Nanobody replacements against a Leptospira methyltransferase domain protein

The nanobody covered a patch of a Leptospira methyltransferase domain protein that ran from a helical face, across several loops, to a strand. Hydrophobic side chains lay there among charged and polar ones. All structures and effects on binding described here were computed with a model, and none was measured.

Target sequence: MMKKINIGCGGRPLKDYINIDQDSMDDMRLRYPDKIFEDNLVIENHDIFNLPYSDNSIDEVRADGLLEHLSFKDEPRFLYEIKRILKKGGIFEFSVPDFEEVCKIWLSLEDDWKDFFSDSEKDIKNNHWFGTYTYEYKNRWGYIIATIYGSQNGEGQYHRNCYSKNKIQKMMTFLGFNIVTLETFLWKSDRDPMIRCVVEKK

Starting nanobody: QVQLVESGGGLVQAGGSLRLSCVVSGSASSIIRMGWYRQAPGKQRELVAAIYVGGLTLYVDSVKGRFTISKDNAKKTVYLQMNSLKPEDTADYFCNLEYFRGSLKSVWGQGTQVTVSS

Predicted starting complex, target first:
Amino acid sequence: MMKKINIGCGGRPLKDYINIDQDSMDDMRLRYPDKIFEDNLVIENHDIFNLPYSDNSIDEVRADGLLEHLSFKDEPRFLYEIKRILKKGGIFEFSVPDFEEVCKIWLSLEDDWKDFFSDSEKDIKNNHWFGTYTYEYKNRWGYIIATIYGSQNGEGQYHRNCYSKNKIQKMMTFLGFNIVTLETFLWKSDRDPMIRCVVEKK
Amino acid sequence: QVQLVESGGGLVQAGGSLRLSCVVSGSASSIIRMGWYRQAPGKQRELVAAIYVGGLTLYVDSVKGRFTISKDNAKKTVYLQMNSLKPEDTADYFCNLEYFRGSLKSVWGQGTQVTVSS
Repeated sequence: MMKKINIGCGGRPLKDYINIDQDSMDDMRLRYPDKIFEDNLVIENHDIFNLPYSDNSIDEVRADGLLEHLSFKDEPRFLYEIKRILKKGGIFEFSVPDFEEVCKIWLSLEDDWKDFFSDSEKDIKNNHWFGTYTYEYKNRWGYIIATIYGSQNGEGQYHRNCYSKNKIQKMMTFLGFNIVTLETFLWKSDRDPMIRCVVEKK
Repeated sequence: QVQLVESGGGLVQAGGSLRLSCVVSGSASSIIRMGWYRQAPGKQRELVAAIYVGGLTLYVDSVKGRFTISKDNAKKTVYLQMNSLKPEDTADYFCNLEYFRGSLKSVWGQGTQVTVSS
């Protein structure tokens, strides 16, 4: 039987995966009261840097929207743990914001800066010269801040790392993985470019 | 104000090709992306293809290899070249423009109908 884990699942646990998060299933139901969870969902609480699995025991690992939240120090700790638990031929799939493409988009905007300030003088006076601080920054600076640094709206909402396809290729090759997929894509509901990467343990 | 006008829709047999055009009129600065969406009867509007100001193009899987989005900045026009059309591509196709003017603005065209007969 294939053993598949989904690390940092948040409100998006996957059917037929062992879903790993700091929140319990009861916490998930409280946090997402309108969400319908599949009957066979498994959610476990584990230290992602010291997972309770034997070497070479896991068939697939998934981590979507996780790596960008790991510090410089924690990034290799996590990746070596994933390498340890995967079987030979095992699959690691993950997704992160595409830092390089977001930077290209931002740098390609017209240089007249007429959009620097919020178009509401009242909002500037009462909140910030970029307007009301929300996750969805609605000007050029808000766009780049939210994409690179995260929403900054509470613990766990900060991005602490950034990725390009070249960085990922170098890291995965160094760690001894075969790259199966490495592409920029859009999630159905998202506006910002993401990278999807699928690698196989040699 | 910014307006989008689509053209190029019509009736085509399966396997055929169409080229959609979307002309941008009015003043739009700091354009971040333009896109084509489609909506079949009884379904939600969905993204088909997008082109970003930096040149990045992205496609939904069902049209990859068949559709190509491009732009002509001088003509303020975005195109969708649709090849190898299938009956399931039948939908109203809408042009979308996203740009910054104090805040992020999103503008839609009125759409152009594409019908692919079997």

Residues are numbered sequentially along each chain, without an antibody numbering scheme. At the start, the binder's CDR1 set I32 against target I105 and Y143. In CDR2, Y52, V53, L56 and L58 spanned the surface from target I105 and L109 to L186 and P193. CDR3 placed F100 by target L109 and Y143, and L104 against target R191. Every replacement was made in the binder, on the current lead, which at first was this design.

Trial 1 made Y52→V, which, according to the structural model, decreased binding. The CDR2 tyrosine had rested against target I105, L186 and P193. Valine is probably too short to bridge them, though the variant could not be placed reliably enough to confirm this.

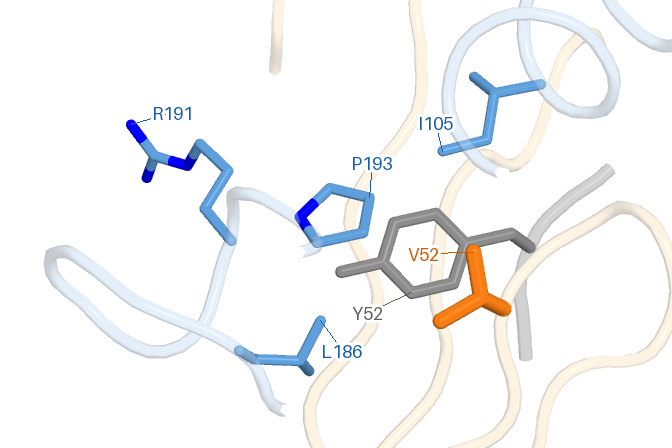
Y52→V near target I105, L186, R191 and P193, with the old side chain gray, the new one orange and target residues blue. Each close-up shows one of several predicted models, with close polar atoms joined by dashes; the text follows the consensus of the predictions, so the two can differ.

In trial 2, the G54→E + L104→F variant was predicted to perform far worse than the current lead. G54 in CDR2 had grazed target K104, I105 and S108, while the binder's L104 had leaned on target R191. Either a charged side chain in place of glycine or a bulkier ring could have disturbed the fit, but no dependable binding mode emerged to tell them apart.

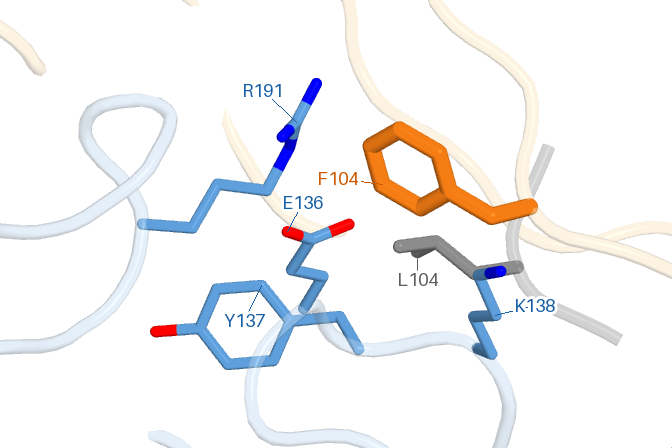
L104→F near target E136, Y137, K138 and R191.

Trial 3 tested I31→A, and the computed outcome was about flat for binding. Isoleucine and alanine alike only brushed target L109, which the neighboring binder residue I32 now contacted. This CDR1 side chain apparently contributed little, and the lead kept I31.

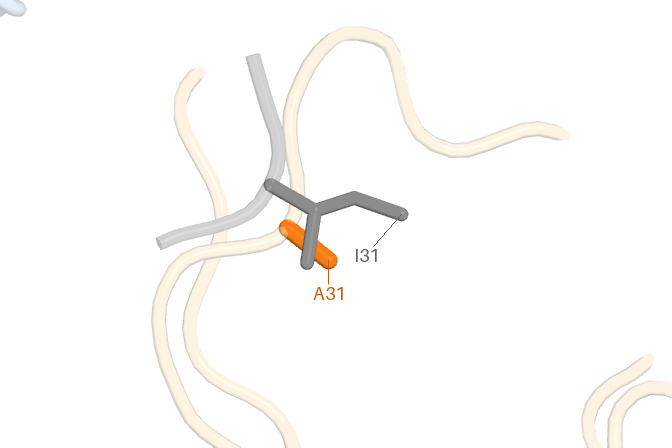
I31→A, with no target residue close enough to be drawn.

Trial 4, I31→V + L56→Y, came out far worse than the current lead in the prediction and left the binder's position uncertain. L56 had fitted against target E101, T184 and P193, where a tyrosine ring may have been too large. Since position 31 had tolerated alanine, L56→Y was the likelier cause, although it was not tested alone.

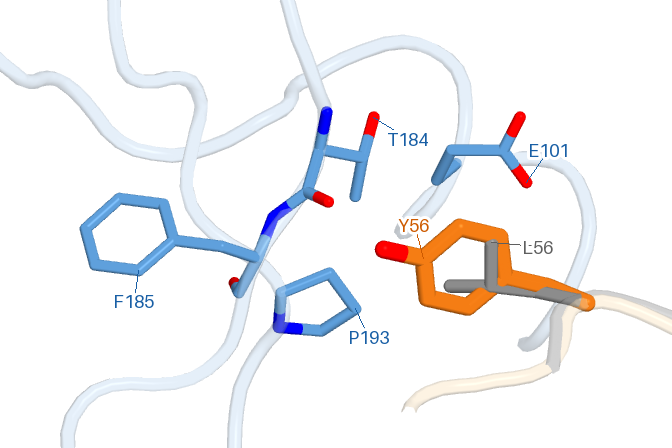
L56→Y near target E101, T184, F185 and P193, with the variant laid onto the earlier design's pose.

When trial 5 put L58→S into the binder, expected affinity fell sharply. This CDR2 leucine had covered target T184, F185 and L186. The model settled on no clear arrangement for the variant, plausibly because a small, polar serine could not supply the same hydrophobic cover.

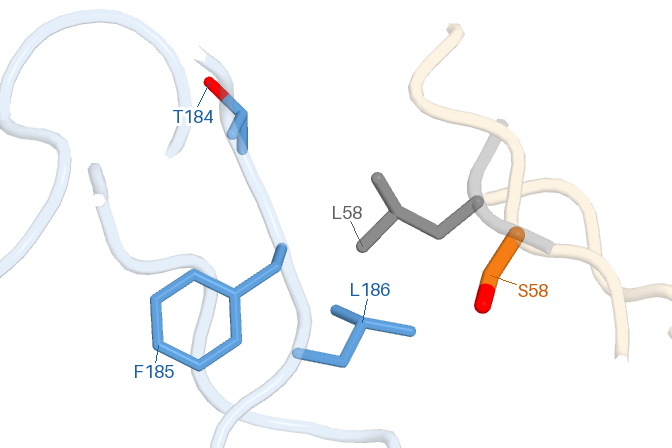
L58→S near target T184, F185 and L186.

Trial 6 introduced I31→L + L56→E, which, per the model, probably lowered affinity a great deal. Position 31 had been only marginally in contact, whereas a glutamate at 56 would bring negative charge next to target E101 and remove a hydrophobic partner from target P193. This explanation remained an inference, as the pair gave no trustworthy complex.

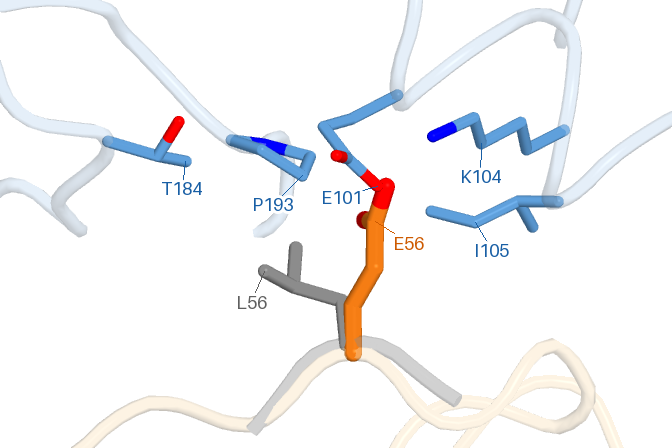
L56→E near target E101, K104, I105, T184 and P193, with the variant laid onto the earlier design's pose.

In trial 7, S30→Y + Y52→H greatly decreased modelled binding, and the binder could not be positioned with confidence. S30 in CDR1 had skimmed target L109, E110 and D112. Tyrosine might have crowded that loop, or the smaller, more polar histidine might have served target I105 and P193 less well than Y52 had.

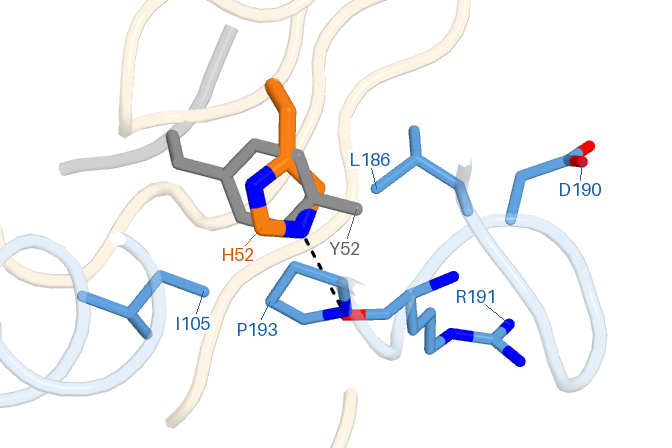
Y52→H near target I105, L186, D190, R191 and P193.

The I32→M + R33→F variant of trial 8 was predicted to perform better than the current lead. In CDR1, methionine kept the contacts with target I105 and Y143 and also reached L109. Phenylalanine lay against target R191, which the old arginine had hardly touched. Exchanging a like charge for an aromatic ring plausibly suited that residue, and binder L47 and Y52 now met it too.

Binder S30 also gained a hydrogen bond to target E110, while L56 lost target T184 and F100 lost target K138. The benefit could not be divided between the two replacements, and both were carried forward in the new lead.

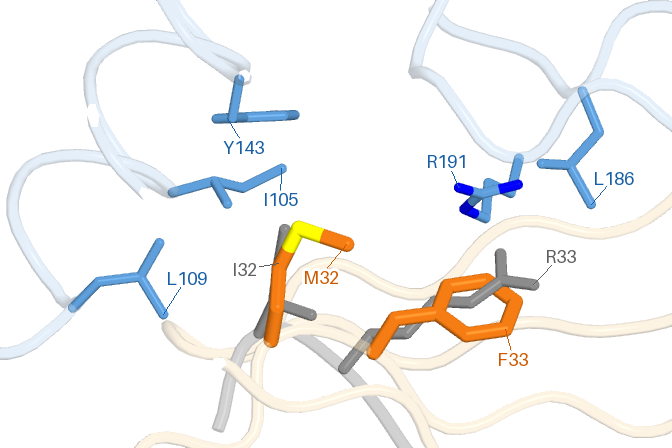
I32→M + R33→F near target I105, L109, Y143, L186 and R191.

Trial 9 combined F33→R + L104→R, with a computed outcome that was negative for binding. In the lead, binder L104 now lay against target Y137 and shared a backbone hydrogen bond with K138. Arginine lost that bond but gained a salt bridge to target D192 and a hydrogen bond to the backbone of R191, while bringing like charge close to R191. The restored R33 made only glancing contact, and binder L47 and Y52 left R191. The new polar bonds apparently did not make up for these losses.

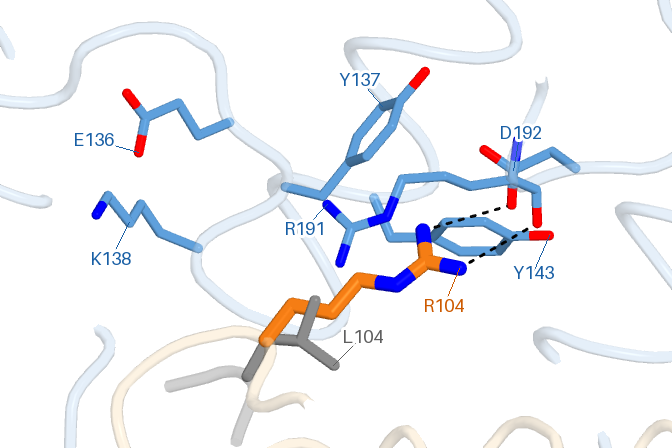
L104→R near target E136, Y137, K138, Y143, R191 and D192.

Trial 10, L104→R alone, was modelled as worse than the current lead. Arginine stayed against target Y137 but again lacked the backbone bond to K138. Binder Y37 gained a hydrogen bond to target R191, yet S30 lost its bond to target E110 and M32 slipped off target L109. Arginine at 104 was thus unfavorable even with F33 present, so the previous result could not be assigned simply to F33→R.

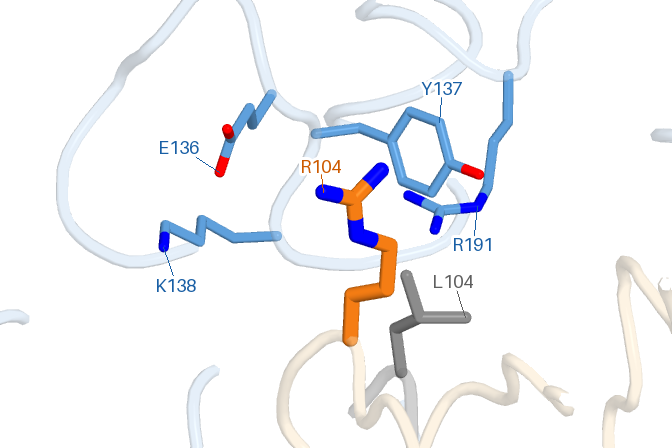
L104→R near target E136, Y137, K138 and R191.

With L56→T in trial 11, predicted affinity fell. Threonine formed a hydrogen bond to target E101 but no longer reached P193, and the CDR1 contacts from S30 to target E110 and from M32 to target L109 disappeared. Together with the tyrosine and glutamate variants, this suggested that the site preferred a medium-sized nonpolar side chain.

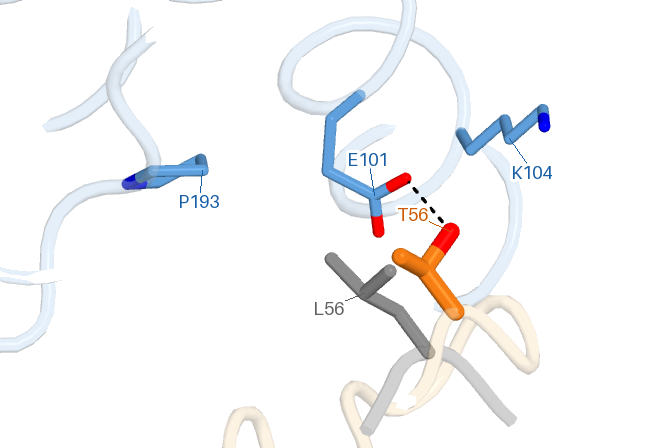
L56→T near target E101, K104 and P193.

Trial 12 made L58→D, which the model indicated would lower affinity severely. Leucine in the current lead touched target T184, F185, L186 and P193, and the aspartate variant had no reliable placement. Burying a carboxylate there would be costly, but since neutral serine had also fared badly, loss of hydrophobic contact was the simpler explanation.

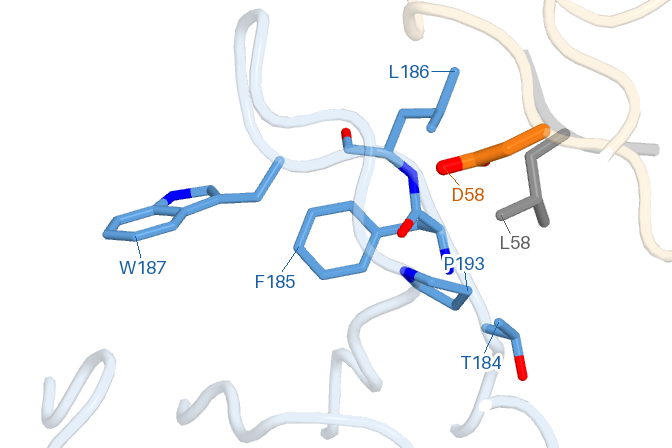
L58→D near target T184, F185, L186, W187 and P193, with the variant laid onto the earlier design's pose.

In trial 13, Y52→W + S103→G decreased binding according to the model. Tryptophan retained the tyrosine's contacts with target I105, R191 and P193, including a hydrogen bond to the R191 backbone, and added L186. Position 103 in CDR3 remained peripheral. In the binder's framework, however, L47 lost target R191, V60 lost target L186, and D61 lost its salt bridge to target R196. The larger ring may have nudged the framework away.

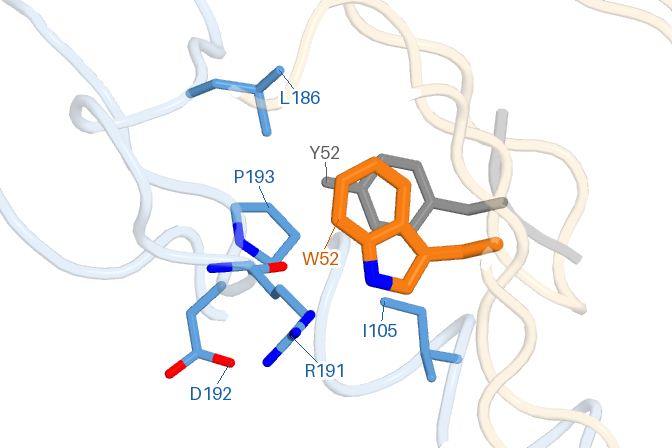
Y52→W near target I105, L186, R191, D192 and P193.

The S103→G variant of trial 14 performed about on par with the current lead in the prediction. Serine had lightly touched target K114, D115, K138 and N139, and glycine still grazed D115 and K138. This pointed to tryptophan as the likely liability in the previous trial. The lead retained S103.

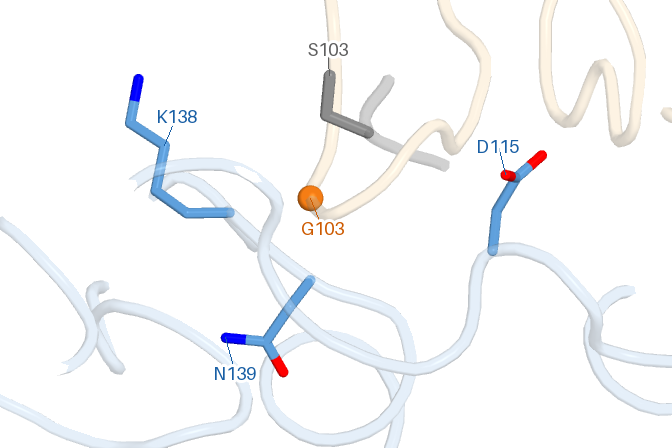
S103→G near target D115, K138 and N139.

Trial 15 tested M32→F + G102→D, and the computed effect on binding was negative. Phenylalanine kept target I105 but lost L109 and Y143. In CDR3, the backbone of G102 had hydrogen-bonded to target D112, whereas aspartate made no lasting contact. The binder shifted, and its V53 left target L109. A rigid ring at 32 or repulsion from target D112 could each have been responsible.

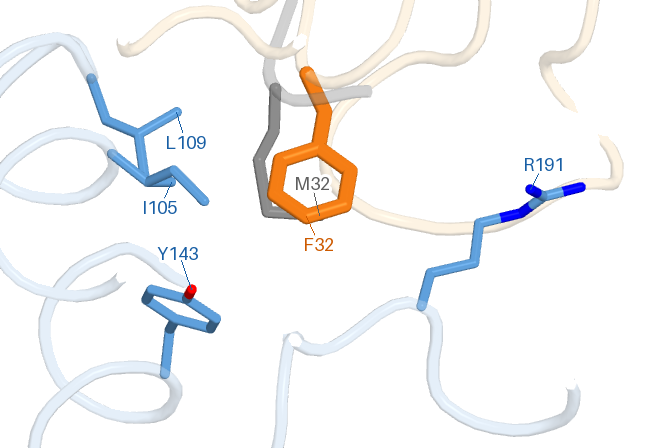
M32→F near target I105, L109, Y143 and R191.

Trial 16, S30→N, was predicted to be better than the current lead. Serine had offered a hydrogen bond to target E110. Asparagine bonded to that residue's backbone and also nestled against both L109 and E110, so the longer polar side chain probably fitted the loop more closely. Although binder L104 lost contact with target Y137, N30 was carried forward.

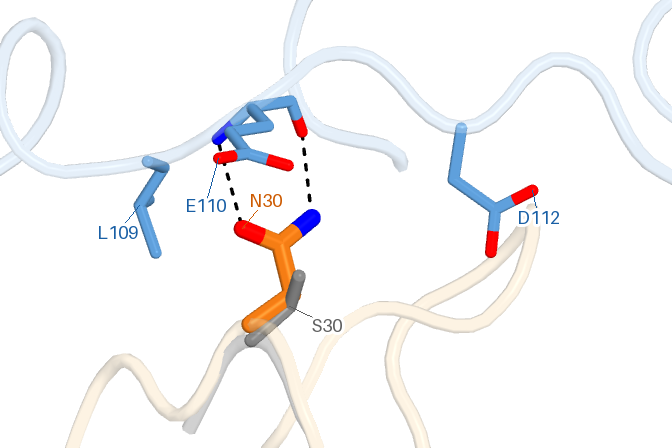
S30→N near target L109, E110 and D112.

When trial 17 put F33→L + Y59→F into the binder, expected affinity dropped steeply. Leucine still met target R191, while position 59 in CDR2 lost its faint contact with target L186. Binder M32 left target L109 and L47 left target R191. Losing an aromatic face beside the arginine may have mattered, but neither replacement was tried alone, and these modest contact changes did not explain so large a drop.

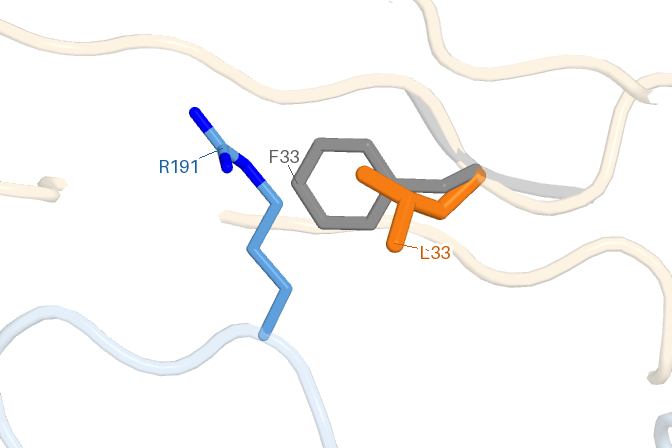
F33→L near target R191.

The best design overall came from trial 16 and carried S30→N + I32→M + R33→F. It was predicted to bind far better than the starting nanobody, with moderate confidence in the modelled interface.

Final nanobody: QVQLVESGGGLVQAGGSLRLSCVVSGSASNIMFMGWYRQAPGKQRELVAAIYVGGLTLYVDSVKGRFTISKDNAKKTVYLQMNSLKPEDTADYFCNLEYFRGSLKSVWGQGTQVTVSS

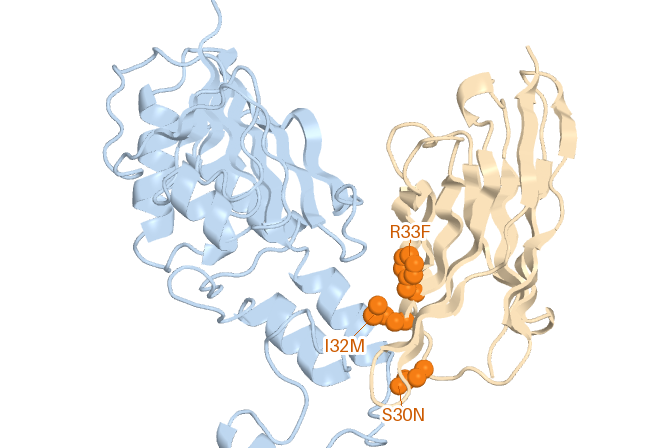
The whole final complex, with the target pale blue, the binder pale orange and side chains that differ from the start shown as orange spheres.

The predictions favored a hydrophobic CDR2, with tyrosine at 52 against target I105, R191 and P193, leucine at 56 against target P193, and leucine at 58 over target T184 to L186. In CDR1 they favored asparagine at 30 for the backbone of target E110, together with the pairing of a flexible methionine at 32 by target L109 and an aromatic ring at 33 by target R191. Binder V53 and F100 also covered target L109, and E98, D61 and K64 formed salt bridges with target R191, R196 and E183 respectively, though none of these was varied. Positions 31 and 103 tolerated smaller residues.

The predictions argued against valine or tryptophan at 52, polar or charged residues at 56 and 58, and arginine at 104. Tyrosine at 30 or 56, glutamate at 54 and aspartate at 102 were suspect only from paired replacements. Overall, the model favored polar additions at the edge of the patch that left its hydrophobic cover intact.